# Side-chain replacements in a minibinder against a DNA adenine methylase

The target is a DNA adenine methylase from Bacillales, possibly a single domain of it: MSIPRILHYPGSKWSMAEWIISYMPEHTTYLEPFFGSGAVLFNKQPATLETVNDINGDVVNLFRVVRDNPEELAAAIRMTPYARDEYIASHQDATTDIEKARKFLVRCWQSIRVKTGSISGWKCRGTSDDAYRVKQWNDLPDKLHLVTERLKQVQIENRPALNVIGRYQREDVLIYADPPYMLATTERFMRTK

The starting design is a 63-residue minibinder: MKLKLKAAIILPLYDDDDDDGKIDAILAVIYIYYDDDDGNTYILLKLLIKIGDKTTSITSLFR

Predicted complex (target, then binder):
């Protein structure tokens, strides 16, 4: 059974994950310094030692909550409608990690994805694409346990990517690095001493 | 003996991701570091381009 996608996030490579994985050599240690939605991790066979990292604390909090408290998060999502008022409220601060994760999912699932990011809008309910998103939102709580099971062995870090990469000076490691703003971030990554 | 994996780095450099997350073209580079039984380190570099169902690769071995 495949691990479902639970996060819509910029730069995700879900459609290319199998192709990327097909070029991976055998390895015992796996590091993903720019985790995002986890497209590659969730499509690859587990390695013996696995670490994922993201600088975005909302990404890290979401996957820690899914790994550690999936039933509380699932219950919170079940009680959360696909609605404009909920989307607006999701931009307010949260008092718990569960609420922070729920609100992050609302923002990612219910927003218009604008490349420039200048104005964030709620995705309209007027099209067949919008109806499909509502169904996927309502189905989300029943999918979390599959992600939870995959993450049980996974270390989840919230550090600068170069810091985490520097710690993986060990034998038999594979690093999948997919930084945001690829050209500029790639230059910094390739220039590290 | 055979070459042993020391490290591998896979780095996507470009894709044509549209707003809906559909990717039809991707460029990636792969660095694979191997050690032999004598302690020599080799670097295999692959440049990969996928367009639709077609993959083109360029491979070089160093050291």
């Amino acid at each position: 059974m495949s691990i479902p996608r639970i996060l819509h996030y910029p730069g995700s490579k879900w459609s290319m994950a199998e192709w990327i994985i097909s070029y991976m050599p055998e390895h015992t240690t796996y590091l993903e310094p720019f985790f995002g939605s986890g497209a590659v991790l969730f499509n690859k066979q587990p390695a013996t030692l696995e670490t994922v990292n993201d600088i975005n604390g909302d990404v890290v909090n979401l996957f820690r909550v899914v790994r550690d408290n999936p039933e509380e998060l699932a219950a919170a999502i079940r009680m959360t409608p696909y609605a404009r008022d909920e989307y607006i409220a999701s931009h307010q601060d949260a008092t718990t990690d569960i609420e922070k994760a729920r609100k992050f999912l609302v923002r990612c699932w219910q927003s218009i994805r604008v490349k420039t990011g200048s104005i964030s809008g709620w995705k309209c309910r007027g099209t067949s694409d919008d109806a499909y998103r509502v169904k996927q939102w309502n189905d989300l709580p029943d999918k979390l346990h599959l992600v939870t099971e995959r993450l049980k062995q996974v270390q989840i870090e919230n550090r600068p990517a170069l810091n985490v990469i520097g710690r993986y000076q060990r034998e038999d490691v594979l690093i999948y690095a997919d930084p945001p703003y690829m050209l500029a971030t790639t230059e910094r990554f390739m220039r590290t001493k | 003996m055979k070459l042993k994996l020391k490290a591998a780095i896979i780095l996507p450099l470009y894709d044509d991701d549209d707003d809906d997350g559909k990717i039809d073209a991707i460029l990636a580079v792969i660095y694979i570091y191997y050690d032999d039984d004598d302690g020599n380190t080799y670097i295999l570099l692959k440049l990969l381009i996928k367009i639709g169902d077609k993959t083109t690769s360029i491979t070089s071995l160093f050291r």

The binder's first strand pairs with the target's backbone from Asp172 to Ala177. Its other strands cover a neighbouring, largely hydrophobic surface formed by target Met16, helical Trp19 and Tyr23, and Pro25. All structures and binding outcomes here are computed predictions, not measurements.

## 1. A7M/I10V/D15E

This mutant ranks far worse than the start and has no reliable pose. Originally, binder Ala7 grazes target Val173, Ile10 rests against target Met24, Leu174 and Tyr176, and Asp15 forms a salt bridge with target Lys13. The loss cannot be assigned to any one replacement.

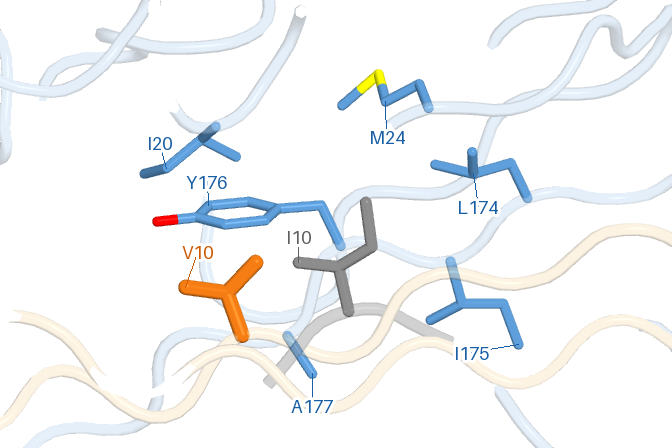
I10V overlaid on the earlier pose near target Met24, Leu174 and Tyr176, with the old side chain gray, the new one orange and target residues blue. Here and below, any dashes link polar atoms that lie close in one sampled model; the text follows the consensus of the predictions, so the two can differ.

## 2. K4H/A8K/L48N

The starting design ranks far above this mutant, whose placement is uncertain. Binder Lys4 had paired with target Glu171, Ala8 lay against target Pro25 and Leu174, and Leu48 against target Trp19 and Tyr23. Long, charged lysine and polar asparagine plausibly suit these nonpolar surfaces poorly.

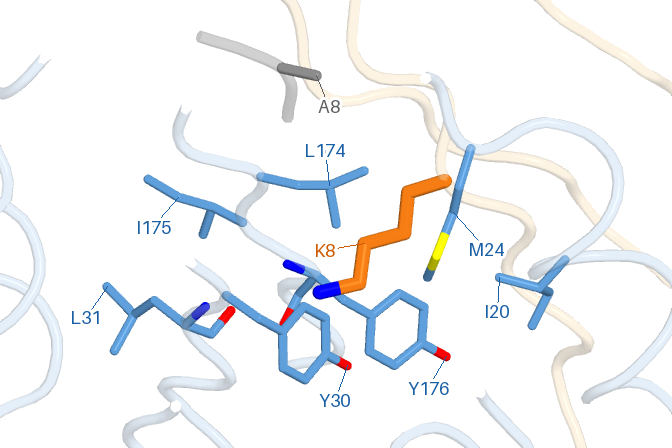
A8K overlaid on the earlier pose near target Ile20, Met24 and Leu174.

## 3. P12Q/I23T/K50L

Much weaker binding is expected, and no dependable complex emerges. The replacements remove binder Pro12 from target Lys13, Tyr176 and Asp178, Ile23 from target Lys13 and Met16, and Lys50 from target Met16 and Trp19. Any of these packing changes could be responsible.

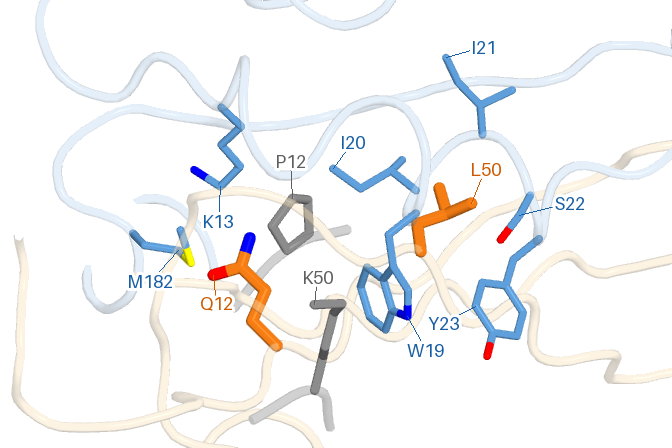
P12Q and K50L overlaid on the earlier pose, with target Lys13, Trp19 and Tyr23.

## 4. D19E/I30M

The mutant ranks worse. In a binder loop, the longer Glu19 makes a salt bridge with target Arg113, which aspartate only brushed. Binder Met30 keeps the contact with target Tyr23 and reaches target Pro25, which binder Ile32 loses. The added bridge is evidently not enough to improve the design.

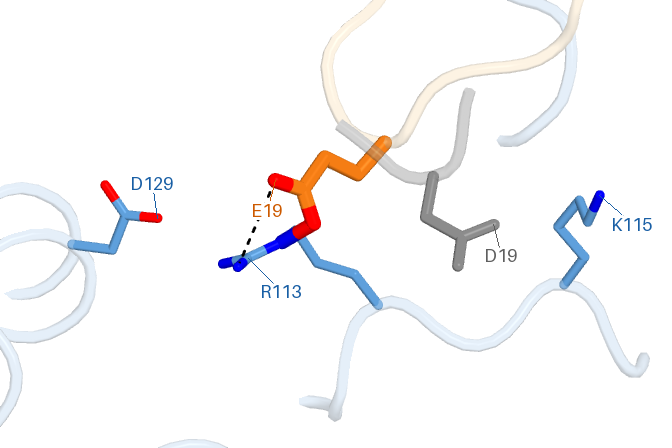
D19E with target Arg113, Lys115 and Asp129.

## 5. K6V/Y14H/K50L

A far weaker binder is predicted, without a trustworthy pose. Binder Lys6 had bonded through its backbone to target Asp172 and Val173, while Tyr14 had no stable contact. K50L recurs, casting suspicion on leucine beside target Met16 and Trp19, although it is never tested alone.

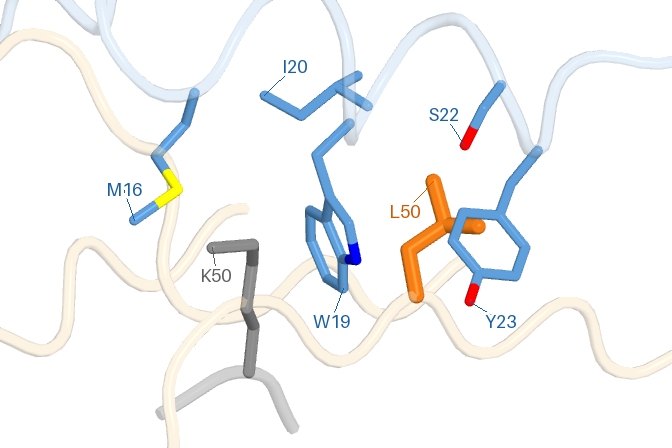
K50L overlaid on the earlier pose near target Met16, Trp19 and Tyr23.

## 6. A8E/I10E/L48S

This combination ranks far worse and cannot be placed with confidence. Glutamates replace both binder residues that lay against target Leu174, and serine removes the leucine covering target Trp19 and Tyr23. Burying unpaired carboxylates is probably costly.

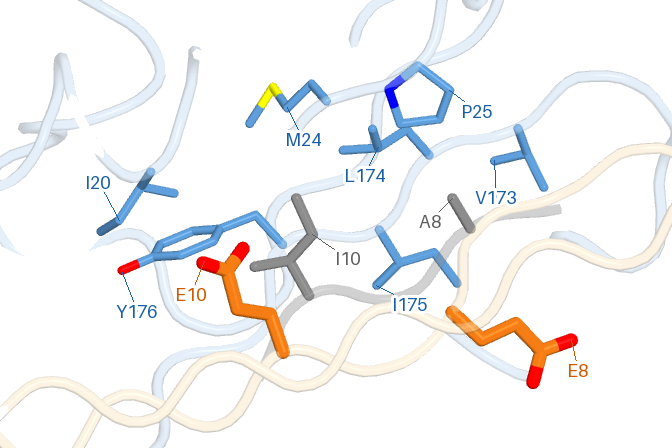
A8E and I10E overlaid on the earlier pose near target Met24, Pro25 and Leu174.

## 7. A8S/D15E

The mutant ranks better and becomes the best design so far. Binder Ser8 is small enough to retain alanine's packing and backbone bonds. Binder Glu15 preserves the bridge to target Lys13 and adds contact with target Met16.

The pose shifts: binder Ala25 meets target Trp19, and Leu27 meets target Trp19 and Ile20, while binder Leu5 and Leu11 lose some contacts. Better coverage of the helix may explain the gain.

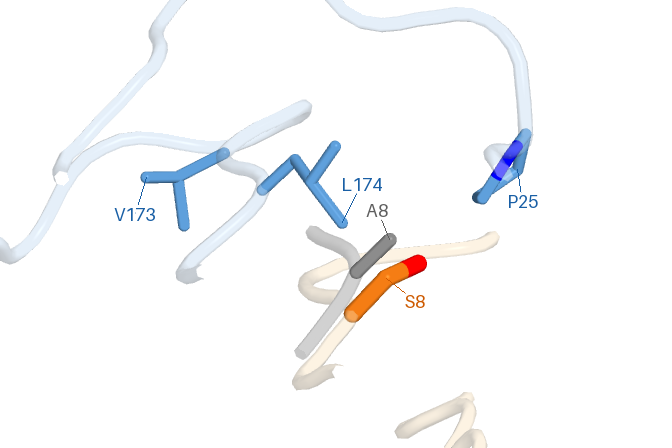
A8S with target Pro25, Val173 and Leu174.

## 8. K6R/Y31F

Despite their conservative chemistry, these replacements rank far below the best design so far. Binder Arg6 keeps the backbone bond to target Asp172, but Phe31, lacking the hydroxyl, loses tyrosine's contact with target Pro25. The binder moves, its Ile26 and Ala28 displacing Ala25 and Leu27 at target Trp19, apparently a poorer arrangement.

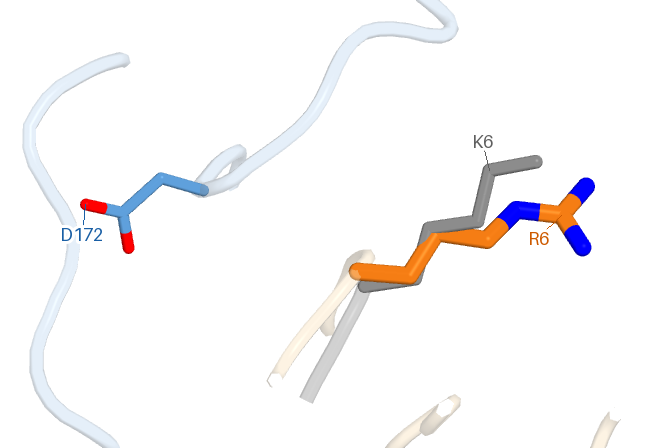
K6R with target Asp172.

## 9. E15A/V29L

Predicted binding is much weaker, with no settled pose. Alanine cannot reproduce binder Glu15's bridge to target Lys13 and has little reach toward target Met16. Leucine adds bulk where binder Val29 skimmed target Tyr23. Either could contribute.

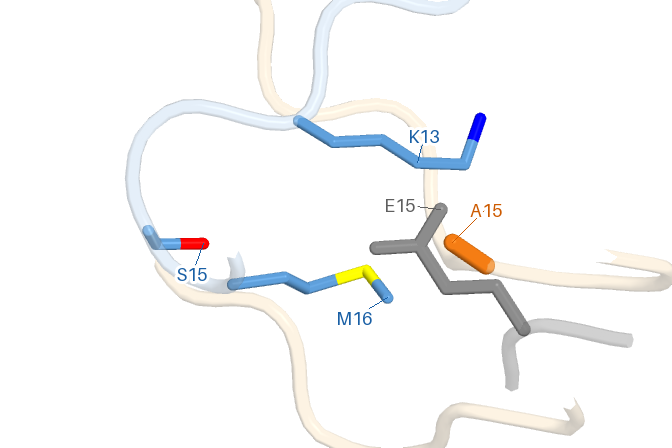
E15A with target Lys13, Ser15 and Met16.

## 10. I10V/L11I/D17I

This mutant is expected to be a stronger binder, and all three replacements are carried forward. Binder Val10 gives up target Met24 but retains target Leu174, Tyr176 and the strand pairing. Binder Ile11 loosens its contact with target Ala177, and position 17 remains without a steady partner.

Binder Val29 gains target Pro25 as Leu5 loses it, and binder Thr55 gains target Tyr23, which may help. With I10V and D15E both accommodated, A7M becomes the likeliest liability in the first mutant, though the backgrounds differ.

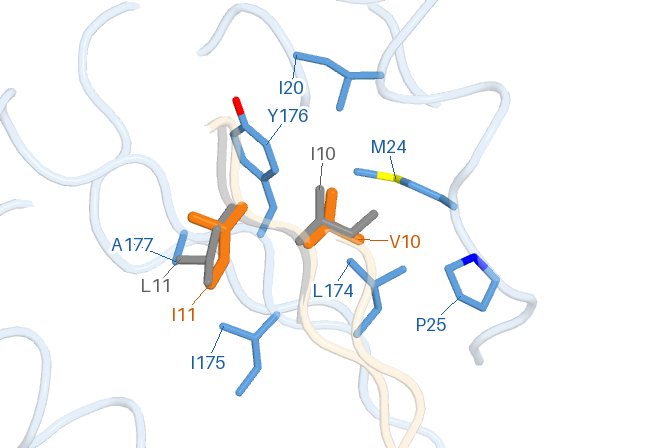
I10V and L11I with target Met24, Leu174, Tyr176 and Ala177.

## 11. K6D/T55N

The pair ranks worse than the best design so far. Binder Asp6 keeps its backbone bond but forfeits the salt bridge that Lys6 now makes with target Glu171. Binder Asn55 still hydrogen-bonds to target Trp19, yet loses threonine's packing against that ring and target Tyr23. Both losses plausibly matter.

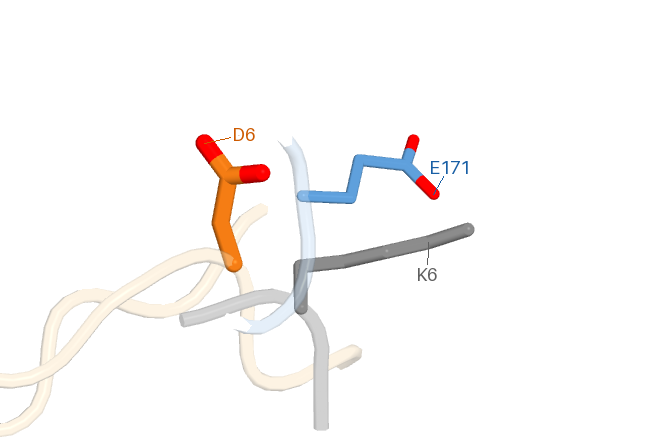
K6D with target Glu171.

## 12. A7S/V10K

The ranking is far worse, and the binder's position is unresolved. Binder Ala7 had only grazed target Val173, whereas Val10 sat against target Leu174 and Tyr176. A positive charge in this hydrophobic site is the more probable cause.

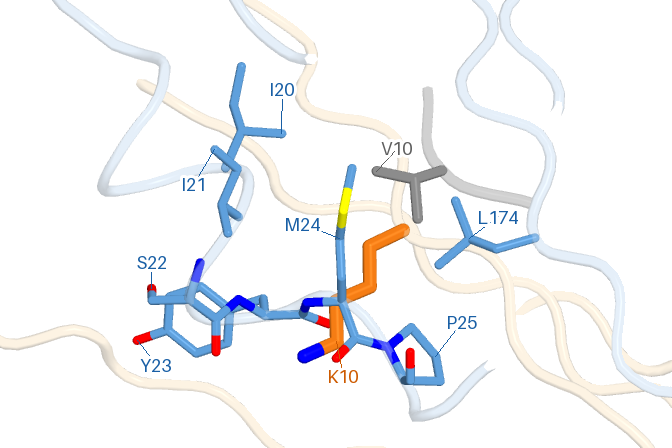
V10K overlaid on the earlier pose near target Ile20, Met24 and Leu174.

## 13. I9E/V10E

A much weaker binder is expected, again lacking a credible pose. Carboxylates replace binder Ile9, against target Ile175, and Val10, against target Leu174 and Tyr176. Every mutant with a charge at position 10 has fared badly, suggesting that the paired strand needs a nonpolar side chain here.

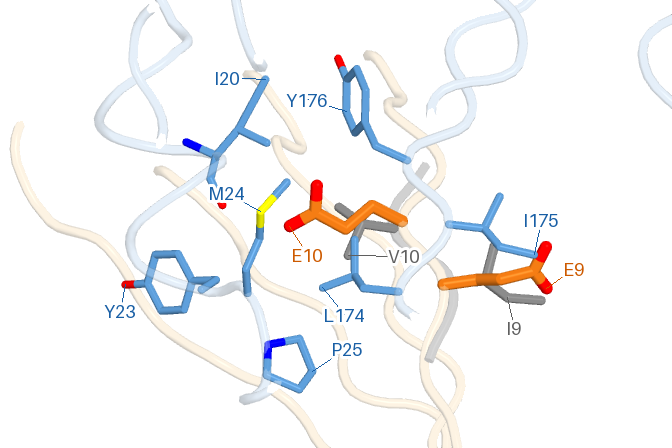
I9E and V10E overlaid on the earlier pose near target Leu174, Ile175 and Tyr176.

## 14. I26P/L27I/L48E

The mutant ranks far worse. Binder Ile27 retains target Trp19 and Ile20 and adds Tyr23, but binder Glu48 loses leucine's hold on both aromatic rings. Binder Pro26 loses a slight contact with target Trp19 and, lacking an amide hydrogen, may disturb the second strand. The pose shifts, parting binder Glu15 from target Met16 and binder Val29 from target Pro25.

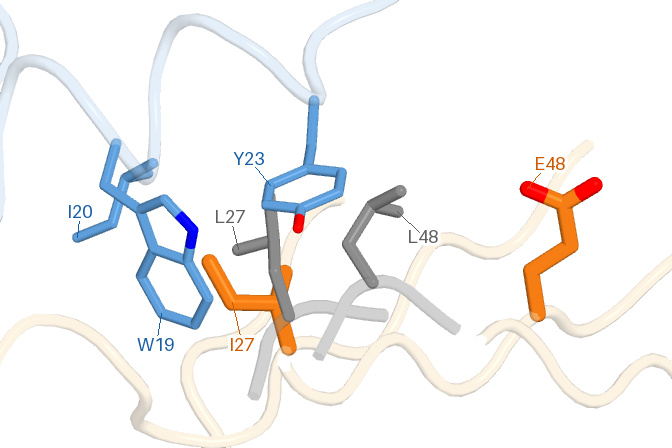
L27I and L48E with target Trp19, Ile20 and Tyr23.

## 15. E15D/L27F/L48I

Weaker binding is predicted. Binder Asp15 still touches target Met16 but lacks the hydrogen bond that Glu15 now makes to target Ser15. Binder Phe27 extends to target Tyr23, and Ile48 keeps leucine's partners. However, binder Thr55 loses target Tyr23 and Lys50 loses target Met16, so the larger ring may simply redistribute the packing.

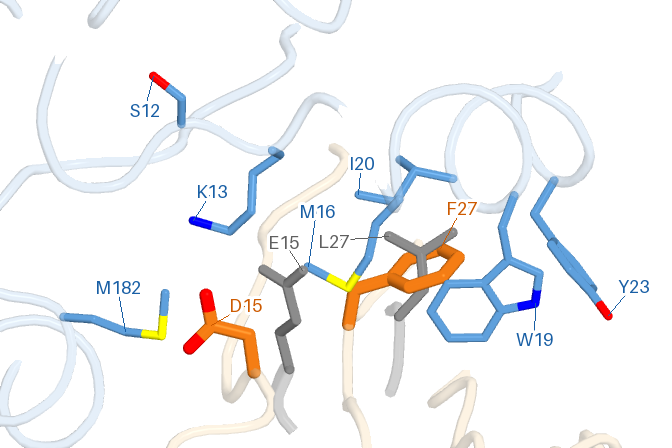
E15D and L27F with target Lys13, Met16, Trp19 and Tyr23.

## 16. D16N/T59S/R63Q

This mutant ranks better and is retained. None of these binder positions contacts the target steadily, before or after. Elsewhere, binder Ile23 gains target Ser15, and binder Ala25 gains target Met16 as Lys50 loses it. The contacts do not clearly explain the improvement.

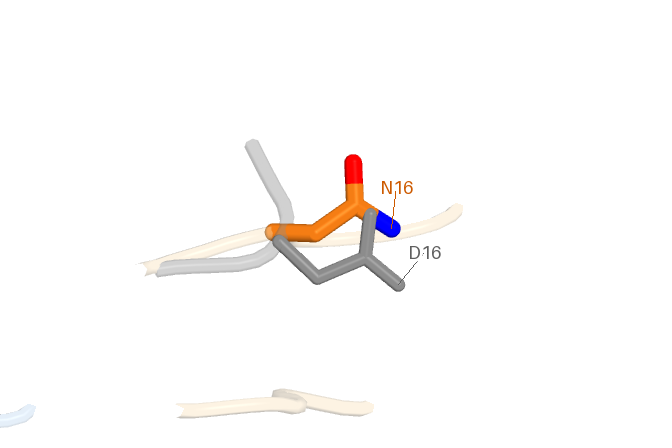
D16N, with no target residue close enough to be drawn.

## What the target wants from a binder

The best design overall carries A8S/I10V/L11I/D15E/D16N/D17I/T59S/R63Q, ranks far better than the start and has a confidently predicted interface.

Its sequence is: MKLKLKASIVIPLYENIDDDGKIDAILAVIYIYYDDDDGNTYILLKLLIKIGDKTTSISSLFQ

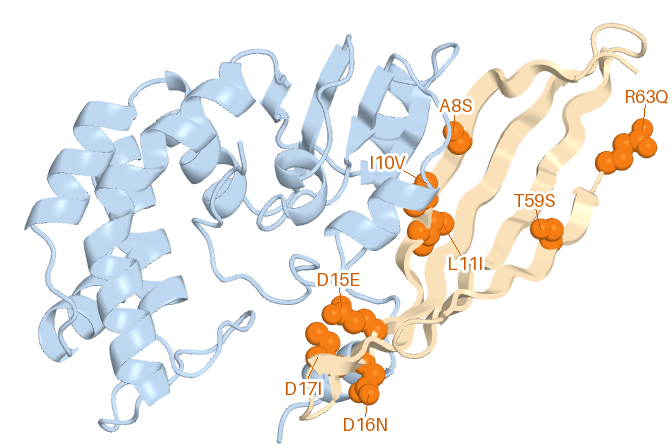
The final complex, with the target pale blue, the binder pale orange and side chains that differ from the start as orange spheres.

The predictions favor a strand whose positions 6, 8 and 10 bond to the target backbone at Asp172, Val173, Ile175 and Ala177. Along it, they favor lysine at 6, a small residue at 8, branched hydrophobic residues at 9 and 10, and proline at 12. Glutamate at 15 suits target Lys13 and Met16.

They also favor mostly nonpolar coverage of the adjoining surface. Binder Ala25, Leu27, Leu48, Lys50 and Thr55 surround target Trp19, with threonine supplying both packing and a hydrogen bond, while binder Val29 and Tyr31 cover target Pro25.

The features to avoid appear to be charges at binder positions 8 to 10, polar residues at 48, and possibly leucine at 50 or proline at 26. These preferences remain inferences, because every mutant combines several replacements.